Reading nanobody mutations against a FlgD/Vpr Ig-like domain

An exposed phenylalanine lies on a beta strand of the target, a bacterial FlgD/Vpr Ig-like domain-containing protein, in a site made of several strands and their connecting loops.

The target sequence is: MHQNYPNPFNPSTEIRFEIPTARDVQLRIYNQLGQTVRTLVDNRMKAGTYALEWDGQDQMGRSVASGVYFYNLEAGDFNQIRKMTLVK

The binder is a nanobody that starts as: EVQLVESGGGLVQPGGSLRLSCAASGFTFSNYLMSWVRQAPGKGLEWVSYIFPDGDTTNYADSVKGRFTISRDNSKNTLYLQMNSLRAEDTASYYCARGFGPYSPFAVWGQGTLVTVSS

Backbone model:
Amino acid sequence: MHQNYPNPFNPSTEIRFEIPTARDVQLRIYNQLGQTVRTLVDNRMKAGTYALEWDGQDQMGRSVASGVYFYNLEAGDFNQIRKMTLVK
Amino acid sequence: EVQLVESGGGLVQPGGSLRLSCAASGFTFSNYLMSWVRQAPGKGLEWVSYIFPDGDTTNYADSVKGRFTISRDNSKNTLYLQMNSLRAEDTASYYCARGFGPYSPFAVWGQGTLVTVSS
Repeated sequence: MHQNYPNPFNPSTEIRFEIPTARDVQLRIYNQLGQTVRTLVDNRMKAGTYALEWDGQDQMGRSVASGVYFYNLEAGDFNQIRKMTLVK
Repeated sequence: EVQLVESGGGLVQPGGSLRLSCAASGFTFSNYLMSWVRQAPGKGLEWVSYIFPDGDTTNYADSVKGRFTISRDNSKNTLYLQMNSLRAEDTASYYCARGFGPYSPFAVWGQGTLVTVSS
């Protein structure tokens, strides 16, 4: 999984990742307290290269505050967490 | 099989120190954010701290900030919690967790180690 671009971002950023073989994939966004803000992916995905946008909104469609957020990709036994900065 | 085994708990006087350890096995420890969570007798779970895979980003609950230090040794698959200036309210079972702890539905937990702070 790649670093998001742009970073810092306002209000949208892109997260790119590769899935080498079909597997269950989860991509979640967390705040600095570790609370889930948004789930971008929670489904089985085919092998491929993906790019997903986060628009700076929580799961209920509300805009989140400026600050540091974390995004975590889980895909089978693969796990990676990265940081991103929203500057409004 | 994913396993997390806590140790280092015990009885300590107020103002004392303890160092907890968590031995991890069955997964690539260096890829995961790790947390400490505690449960005081008769109370719910309280998040204590987390640490990023590379050890450079940490965060703490306000109740322990400045007194507790989370760390990890990825070469030993071990998570640590240094607890200084212990108080009676720190009395709890302390759990190691893979992931954000009580905020993650997929967190994996250890069995806990009991810390008792008492005169």

All structures and binding changes here are computed rather than measured, reflecting how a structure prediction model judges each mutant's interface. Numbering is sequential along each chain and follows no antibody scheme.

At the start, the binder's CDR1 loop meets target N79. CDR2 reaches target Q32, F70, I81 and K83, while CDR3 covers target Q26, R28, Y30, G34, Q35, F70 and I81. Each mutant is made from, and compared with, the best design so far, called the parent sequence.

Q: What happens with T28I in CDR1 and F106N in CDR3?

A: Predicted affinity rises, and both mutations are carried forward. Binder F106 lies against target Q26 and R28, whereas N106 hydrogen-bonds to Q26. A small amide may suit these polar neighbours better than a ring. Binder position 28 has no stable contact before or after, but neither mutation is tested alone.

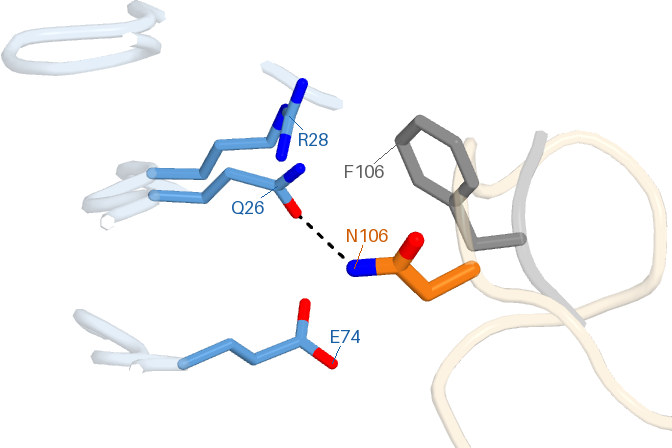
Binder F106N is shown with the old side chain in gray, the new one in orange, and target Q26, R28 and E74 in blue. Throughout, dashed lines are the polar contacts of just the one model drawn; the text counts only contacts that most of the models share.

Q: How does Y32R in CDR1 affect binding?

A: It is predicted to strengthen binding and joins the parent sequence. Arginine keeps the tyrosine's contact with target N79 and adds a salt bridge to target E74, a likely source of the gain. Nearby, binder N31 trades its backbone hydrogen bond to target N79 for a bond to the backbone of target D77.

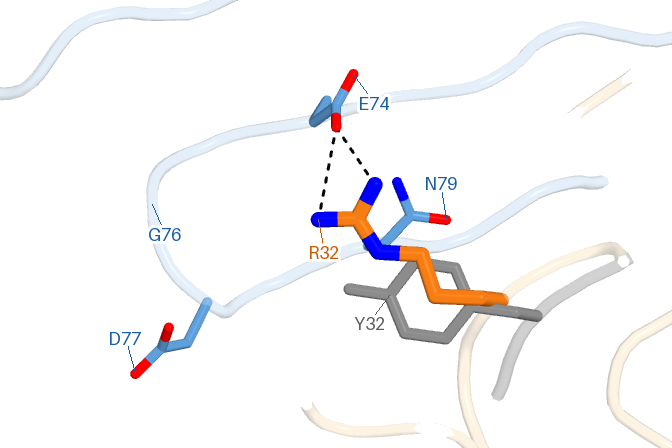
Binder Y32R is shown with target E74, G76, D77 and N79.

Q: What does T57K in CDR2 do?

A: Predicted affinity falls sharply, so threonine stays. Binder T57 rests against target K83 and hydrogen-bonds to it. A lysine here would bring two positive charges together, which may explain the loss, though the mutant cannot be placed reliably enough to show this.

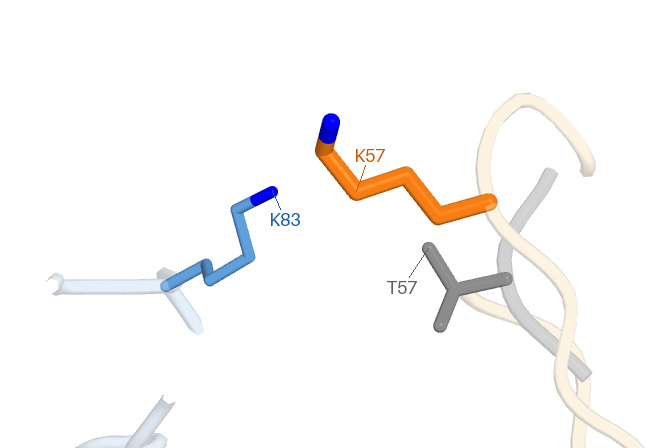
Binder T57K is shown beside target K83.

Q: What follows from Y103D in CDR3?

A: Predicted affinity is about the same, and the mutation is not kept. Binder Y103 has no stable target contact in the current parent sequence, and aspartate only grazes target G34, Q35 and T36. The position seems to contribute little either way.

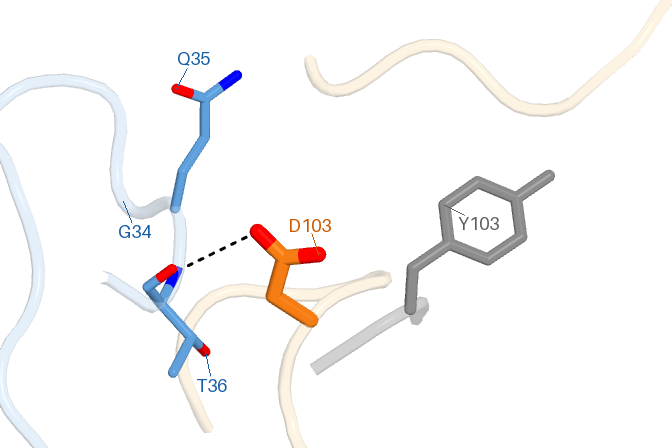
Binder Y103D is shown with target G34, Q35 and T36.

Q: How does a mutant with L33F in CDR1 and F100Y in CDR3 fare?

A: The pair is predicted to weaken binding greatly and is dropped. Binder F100 nestles among target Y30, G34, F70 and I81, while binder L33 just brushes I81. The mutant has no dependable modelled placement. A hydroxyl may be awkward in this largely nonpolar patch, or the added ring may crowd it, but the two effects cannot be separated.

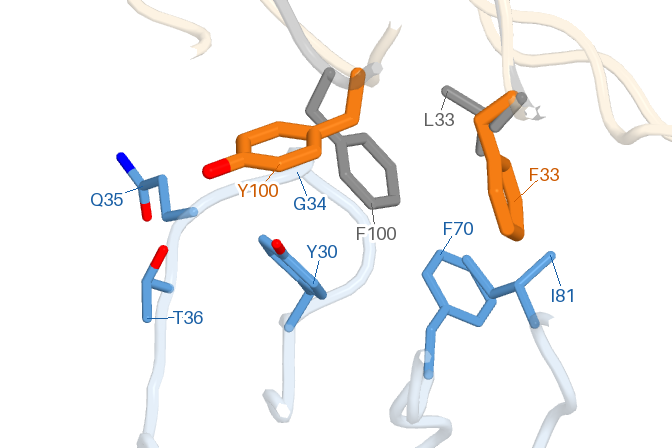
Binder L33F and F100Y are overlaid on the parent pose, with target Y30, G34, F70 and I81.

Q: What is the effect of N59L in CDR2?

A: Predicted affinity falls steeply, and asparagine remains. Binder N59 hydrogen-bonds to the backbone of target Q32. Leucine is similar in size, but its side chain cannot make that bond and scarcely reaches Q32. Binder Y50 also stops packing against Q32, suggesting that the bond helps hold this target loop close.

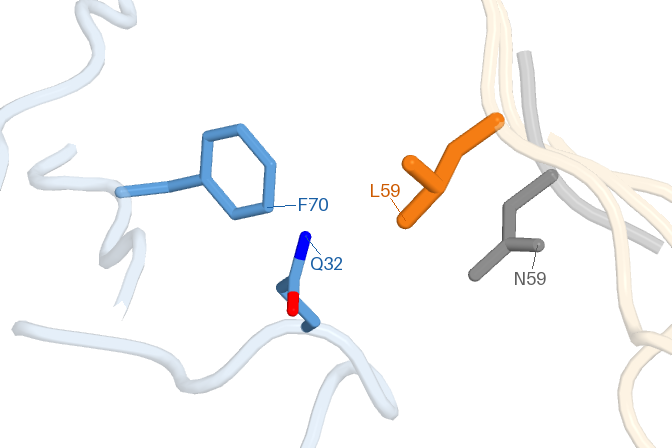
Binder N59L is shown with target Q32 and F70.

Q: What happens with F100G in CDR3?

A: It is predicted to weaken binding severely and is discarded. Glycine removes the ring that meets target Y30, G34, F70 and I81, and no convincing bound arrangement emerges. Lost nonpolar packing is the likely cause, perhaps compounded by a more flexible loop.

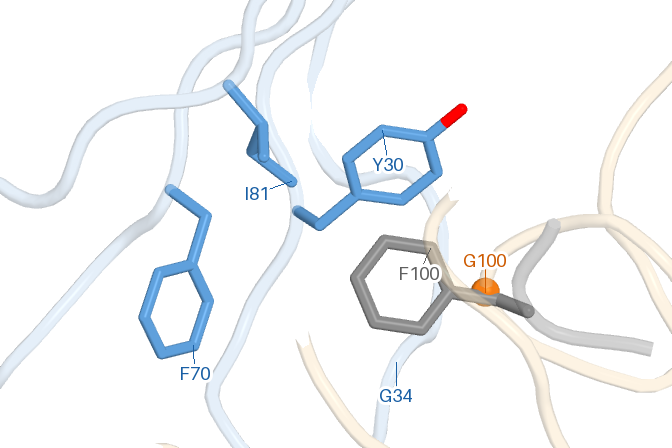
Binder F100G is shown with target Y30, G34, F70 and I81.

Q: And F100P, at the same position?

A: Predicted affinity again falls a long way, leaving the parent sequence unchanged. Proline still meets target Y30, G34 and F70 but loses I81, which binder L33 now contacts. Binder T57 also loses its hydrogen bond to target K83. Proline's small ring probably fills the patch less well than an aromatic one, and it constrains the backbone.

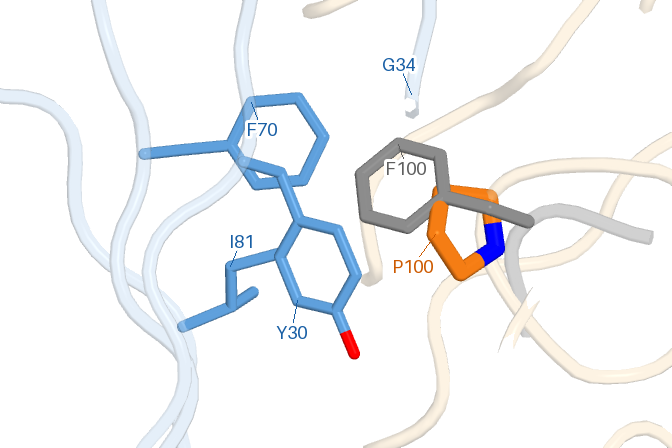
Binder F100P is shown with target Y30, G34, F70 and I81.

Q: How does F52M in CDR2 fare?

A: Predicted affinity falls markedly, so phenylalanine is retained. Binder F52 lies against target F70, I81 and K83, and methionine keeps the first two while exchanging K83 for R82. Binder L33 gains contact with I81, but binder N31 loses its bond to target D77 and binder T57 its packing against K83. A flat, rigid ring may seat the binder better than a flexible chain does.

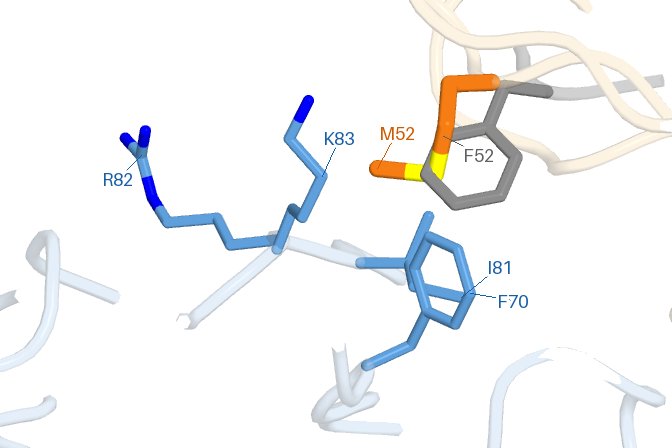
Binder F52M is shown with target F70, I81, R82 and K83.

Q: What does F100W in CDR3 do?

A: It is predicted to strengthen binding and is carried forward. Tryptophan preserves the contacts with target Y30, G34, F70 and I81 and adds a hydrogen bond to target N72. Its indole offers both a broad nonpolar face and an NH donor, which plausibly suits a hydrophobic patch with a polar rim.

The surroundings shift too. Binder L33 settles against target I81, and binder framework residue W47 against target L33. Binder Y50 loses contact with target F70, while target K83 loses its packing with binder F52 and its hydrogen bond with binder T57.

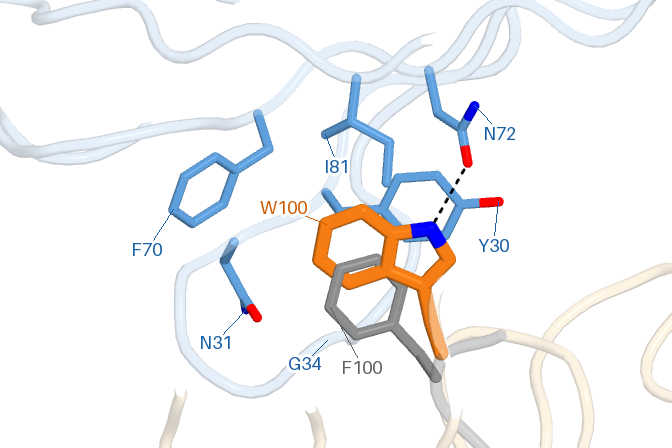
Binder F100W is shown with target Y30, G34, F70, N72 and I81.

Q: What comes of combining Y50E and F52I in CDR2?

A: Predicted affinity falls heavily, and neither mutation is kept. Binder Y50 hydrogen-bonds to the backbone of target Q32 and lies along target Q32, L33 and G34, while binder F52 covers target F70 and I81. The mutant's position on the target is uncertain. Losing both aromatic surfaces is a reasonable explanation, though either mutation could dominate.

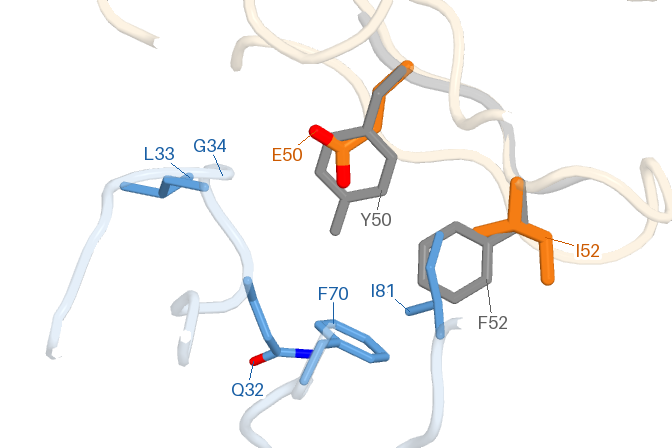
Binder Y50E and F52I are overlaid on the parent pose, with target Q32, L33, G34, F70 and I81.

Q: What does Y103D do now that the parent sequence carries W100?

A: Predicted affinity holds roughly level, so tyrosine stays. Binder Y103 still lacks a lasting contact, and aspartate only skims target Q35 and T36. This CDR3 position appears peripheral in both backgrounds.

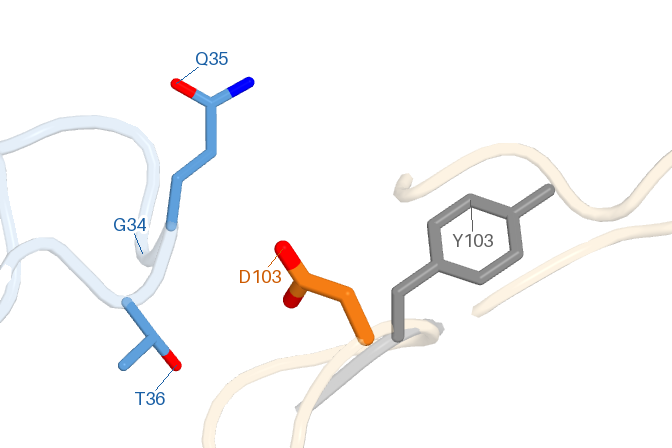
Binder Y103D is shown near target G34, Q35 and T36.

Q: How do T57I in CDR2 and S104A in CDR3 affect binding?

A: Predicted affinity rises, and both enter the parent sequence. Binder T57 no longer has a stable partner, whereas isoleucine reaches target F70 and may extend the hydrophobic contact. Binder S104 lightly touches target Y30, and alanine lightly touches target T36 instead. The contacts point toward I57, but no mutant isolates its contribution.

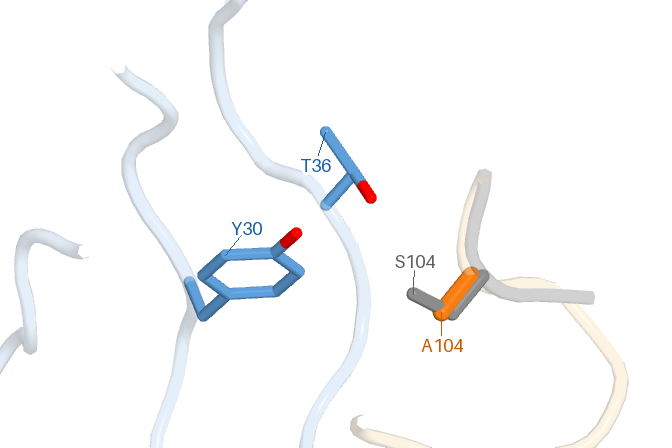
Binder S104A is shown with target Y30 and T36.

Q: What happens with N31D and R32F together in CDR1?

A: They are predicted to weaken binding substantially and are set aside. Both positions still contact target N79, but binder D31 lacks the hydrogen bond to the backbone of target D77, and binder F32 cannot form the salt bridge with target E74. Binder I28 loses a contact it has acquired with D77, while binder N106 regains a lapsed bond to target Q26. Making CDR1 more negative probably suits this acidic edge poorly.

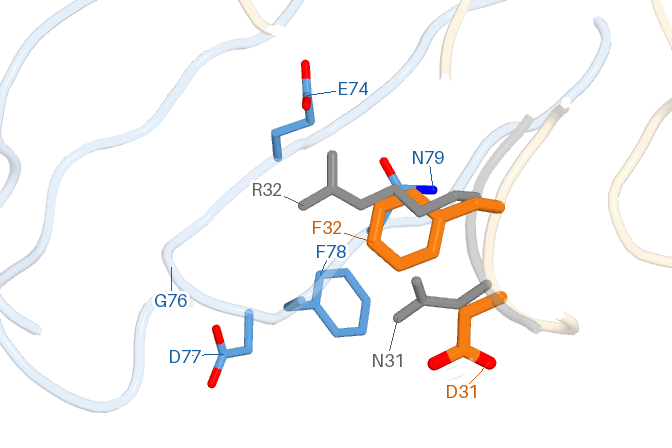
Binder N31D and R32F are shown with target E74, G76, D77, F78 and N79.

Q: What about R32F in CDR1 with W100F in CDR3?

A: Predicted affinity falls sharply, and the parent sequence stands. The phenylalanines preserve the packing at both positions but give up the salt bridge to target E74 and the hydrogen bond to target N72. Binder I28 and N31 also lose their contacts with target D77, and binder W47 leaves target L33. Packing alone seems not to replace the polar links, although each mutation's share is unknown.

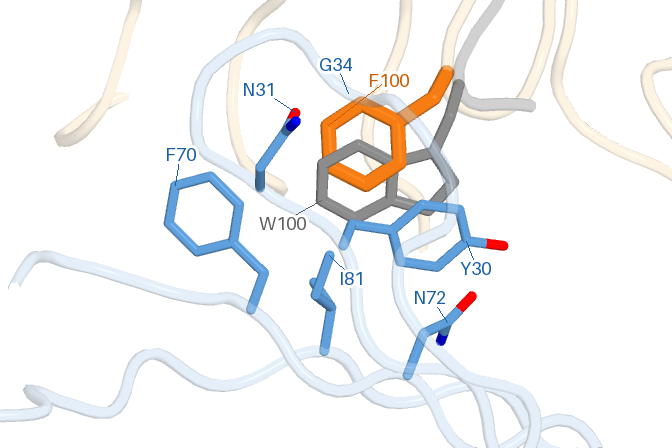
Binder W100F is shown with target Y30, G34, F70, N72 and I81.

Q: How does Y50N in CDR2 fare alongside W100F in CDR3?

A: This mutant is predicted to weaken binding greatly and is not retained. In the parent sequence, Y50 holds the target loop at Q32 and G34, and W100 covers the adjoining patch and bonds to target N72. No reliable complex emerges for the mutant. Shrinking both side chains may leave too little surface against the target, but neither can be blamed alone.

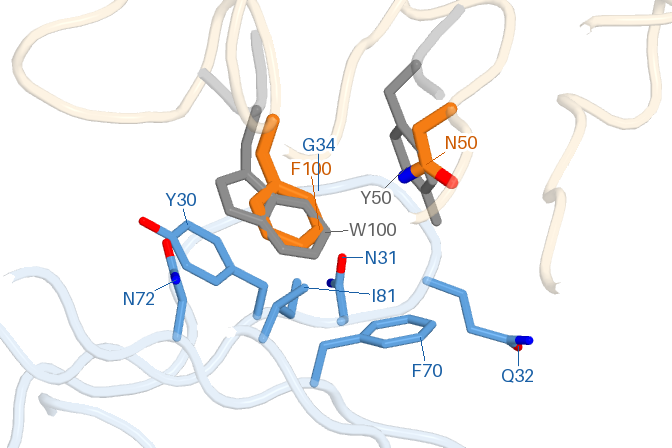
Binder Y50N and W100F are shown with target Y30, Q32, G34, F70, N72 and I81.

Q: What does N31D in CDR1 do by itself?

A: Predicted affinity falls steeply, so asparagine is kept. The backbone hydrogen bond to target N79 survives, but the bond to the backbone of target D77 disappears, along with binder I28's contact there. Aspartate lacks asparagine's amide donor and may be repelled by D77. Since N31D alone suffices for a large predicted loss, its earlier pairing with R32F says little about R32F itself.

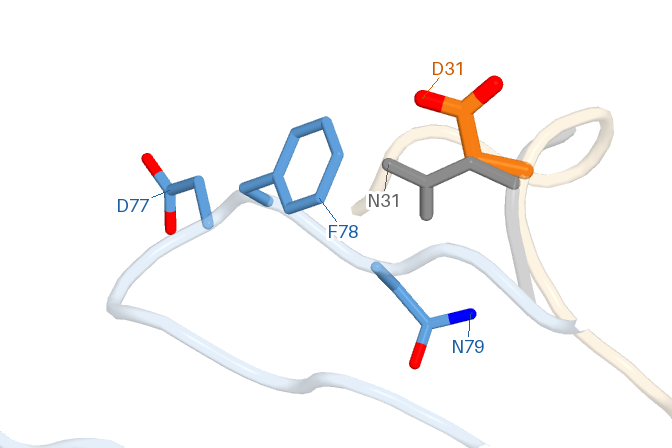
Binder N31D is shown with target D77, F78 and N79.

The best design overall carries T28I, Y32R, T57I, F100W, S104A and F106N. Its interface is modelled with confidence, and its predicted affinity is far above that of the starting nanobody.

Its sequence is: EVQLVESGGGLVQPGGSLRLSCAASGFIFSNRLMSWVRQAPGKGLEWVSYIFPDGDITNYADSVKGRFTISRDNSKNTLYLQMNSLRAEDTASYYCARGWGPYAPNAVWGQGTLVTVSS

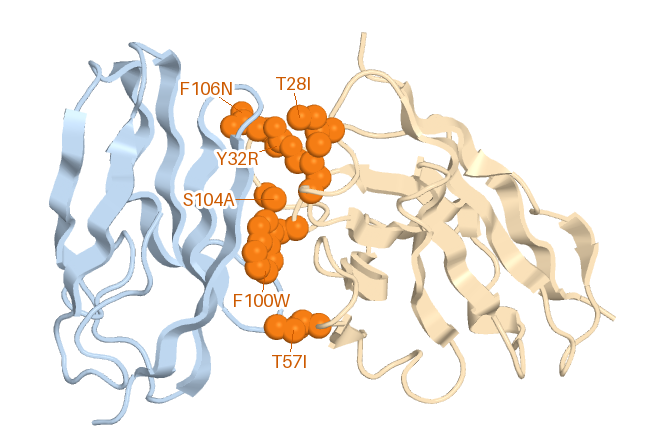
The whole final complex is shown with the target in pale blue, the binder in pale orange, and side chains that differ from the start as orange spheres.

The predictions favor a binder that covers the target's Y30, G34, F70 and I81 patch with aromatic side chains. Tryptophan does best at binder position 100, where it also bonds to target N72, and phenylalanine is preferred at 52. Binder L33, P53 and I57 add nonpolar contacts around them.

At the edges, the predictions favor specific polar partners. The target's Q32 backbone takes hydrogen bonds from binder Y50 and N59. Its acidic side suits a positive arginine at binder position 32, facing target E74, and a neutral asparagine at 31, facing target D77. Binder position 103 accepts tyrosine or aspartate about equally.

The single mutations to avoid, by these predictions, put glycine or proline at binder position 100, methionine at 52, leucine at 59, lysine at 57 or aspartate at 31. Replacing binder Y50, or introducing L33F, F100Y or R32F, also looks risky, though that evidence comes only from paired mutations.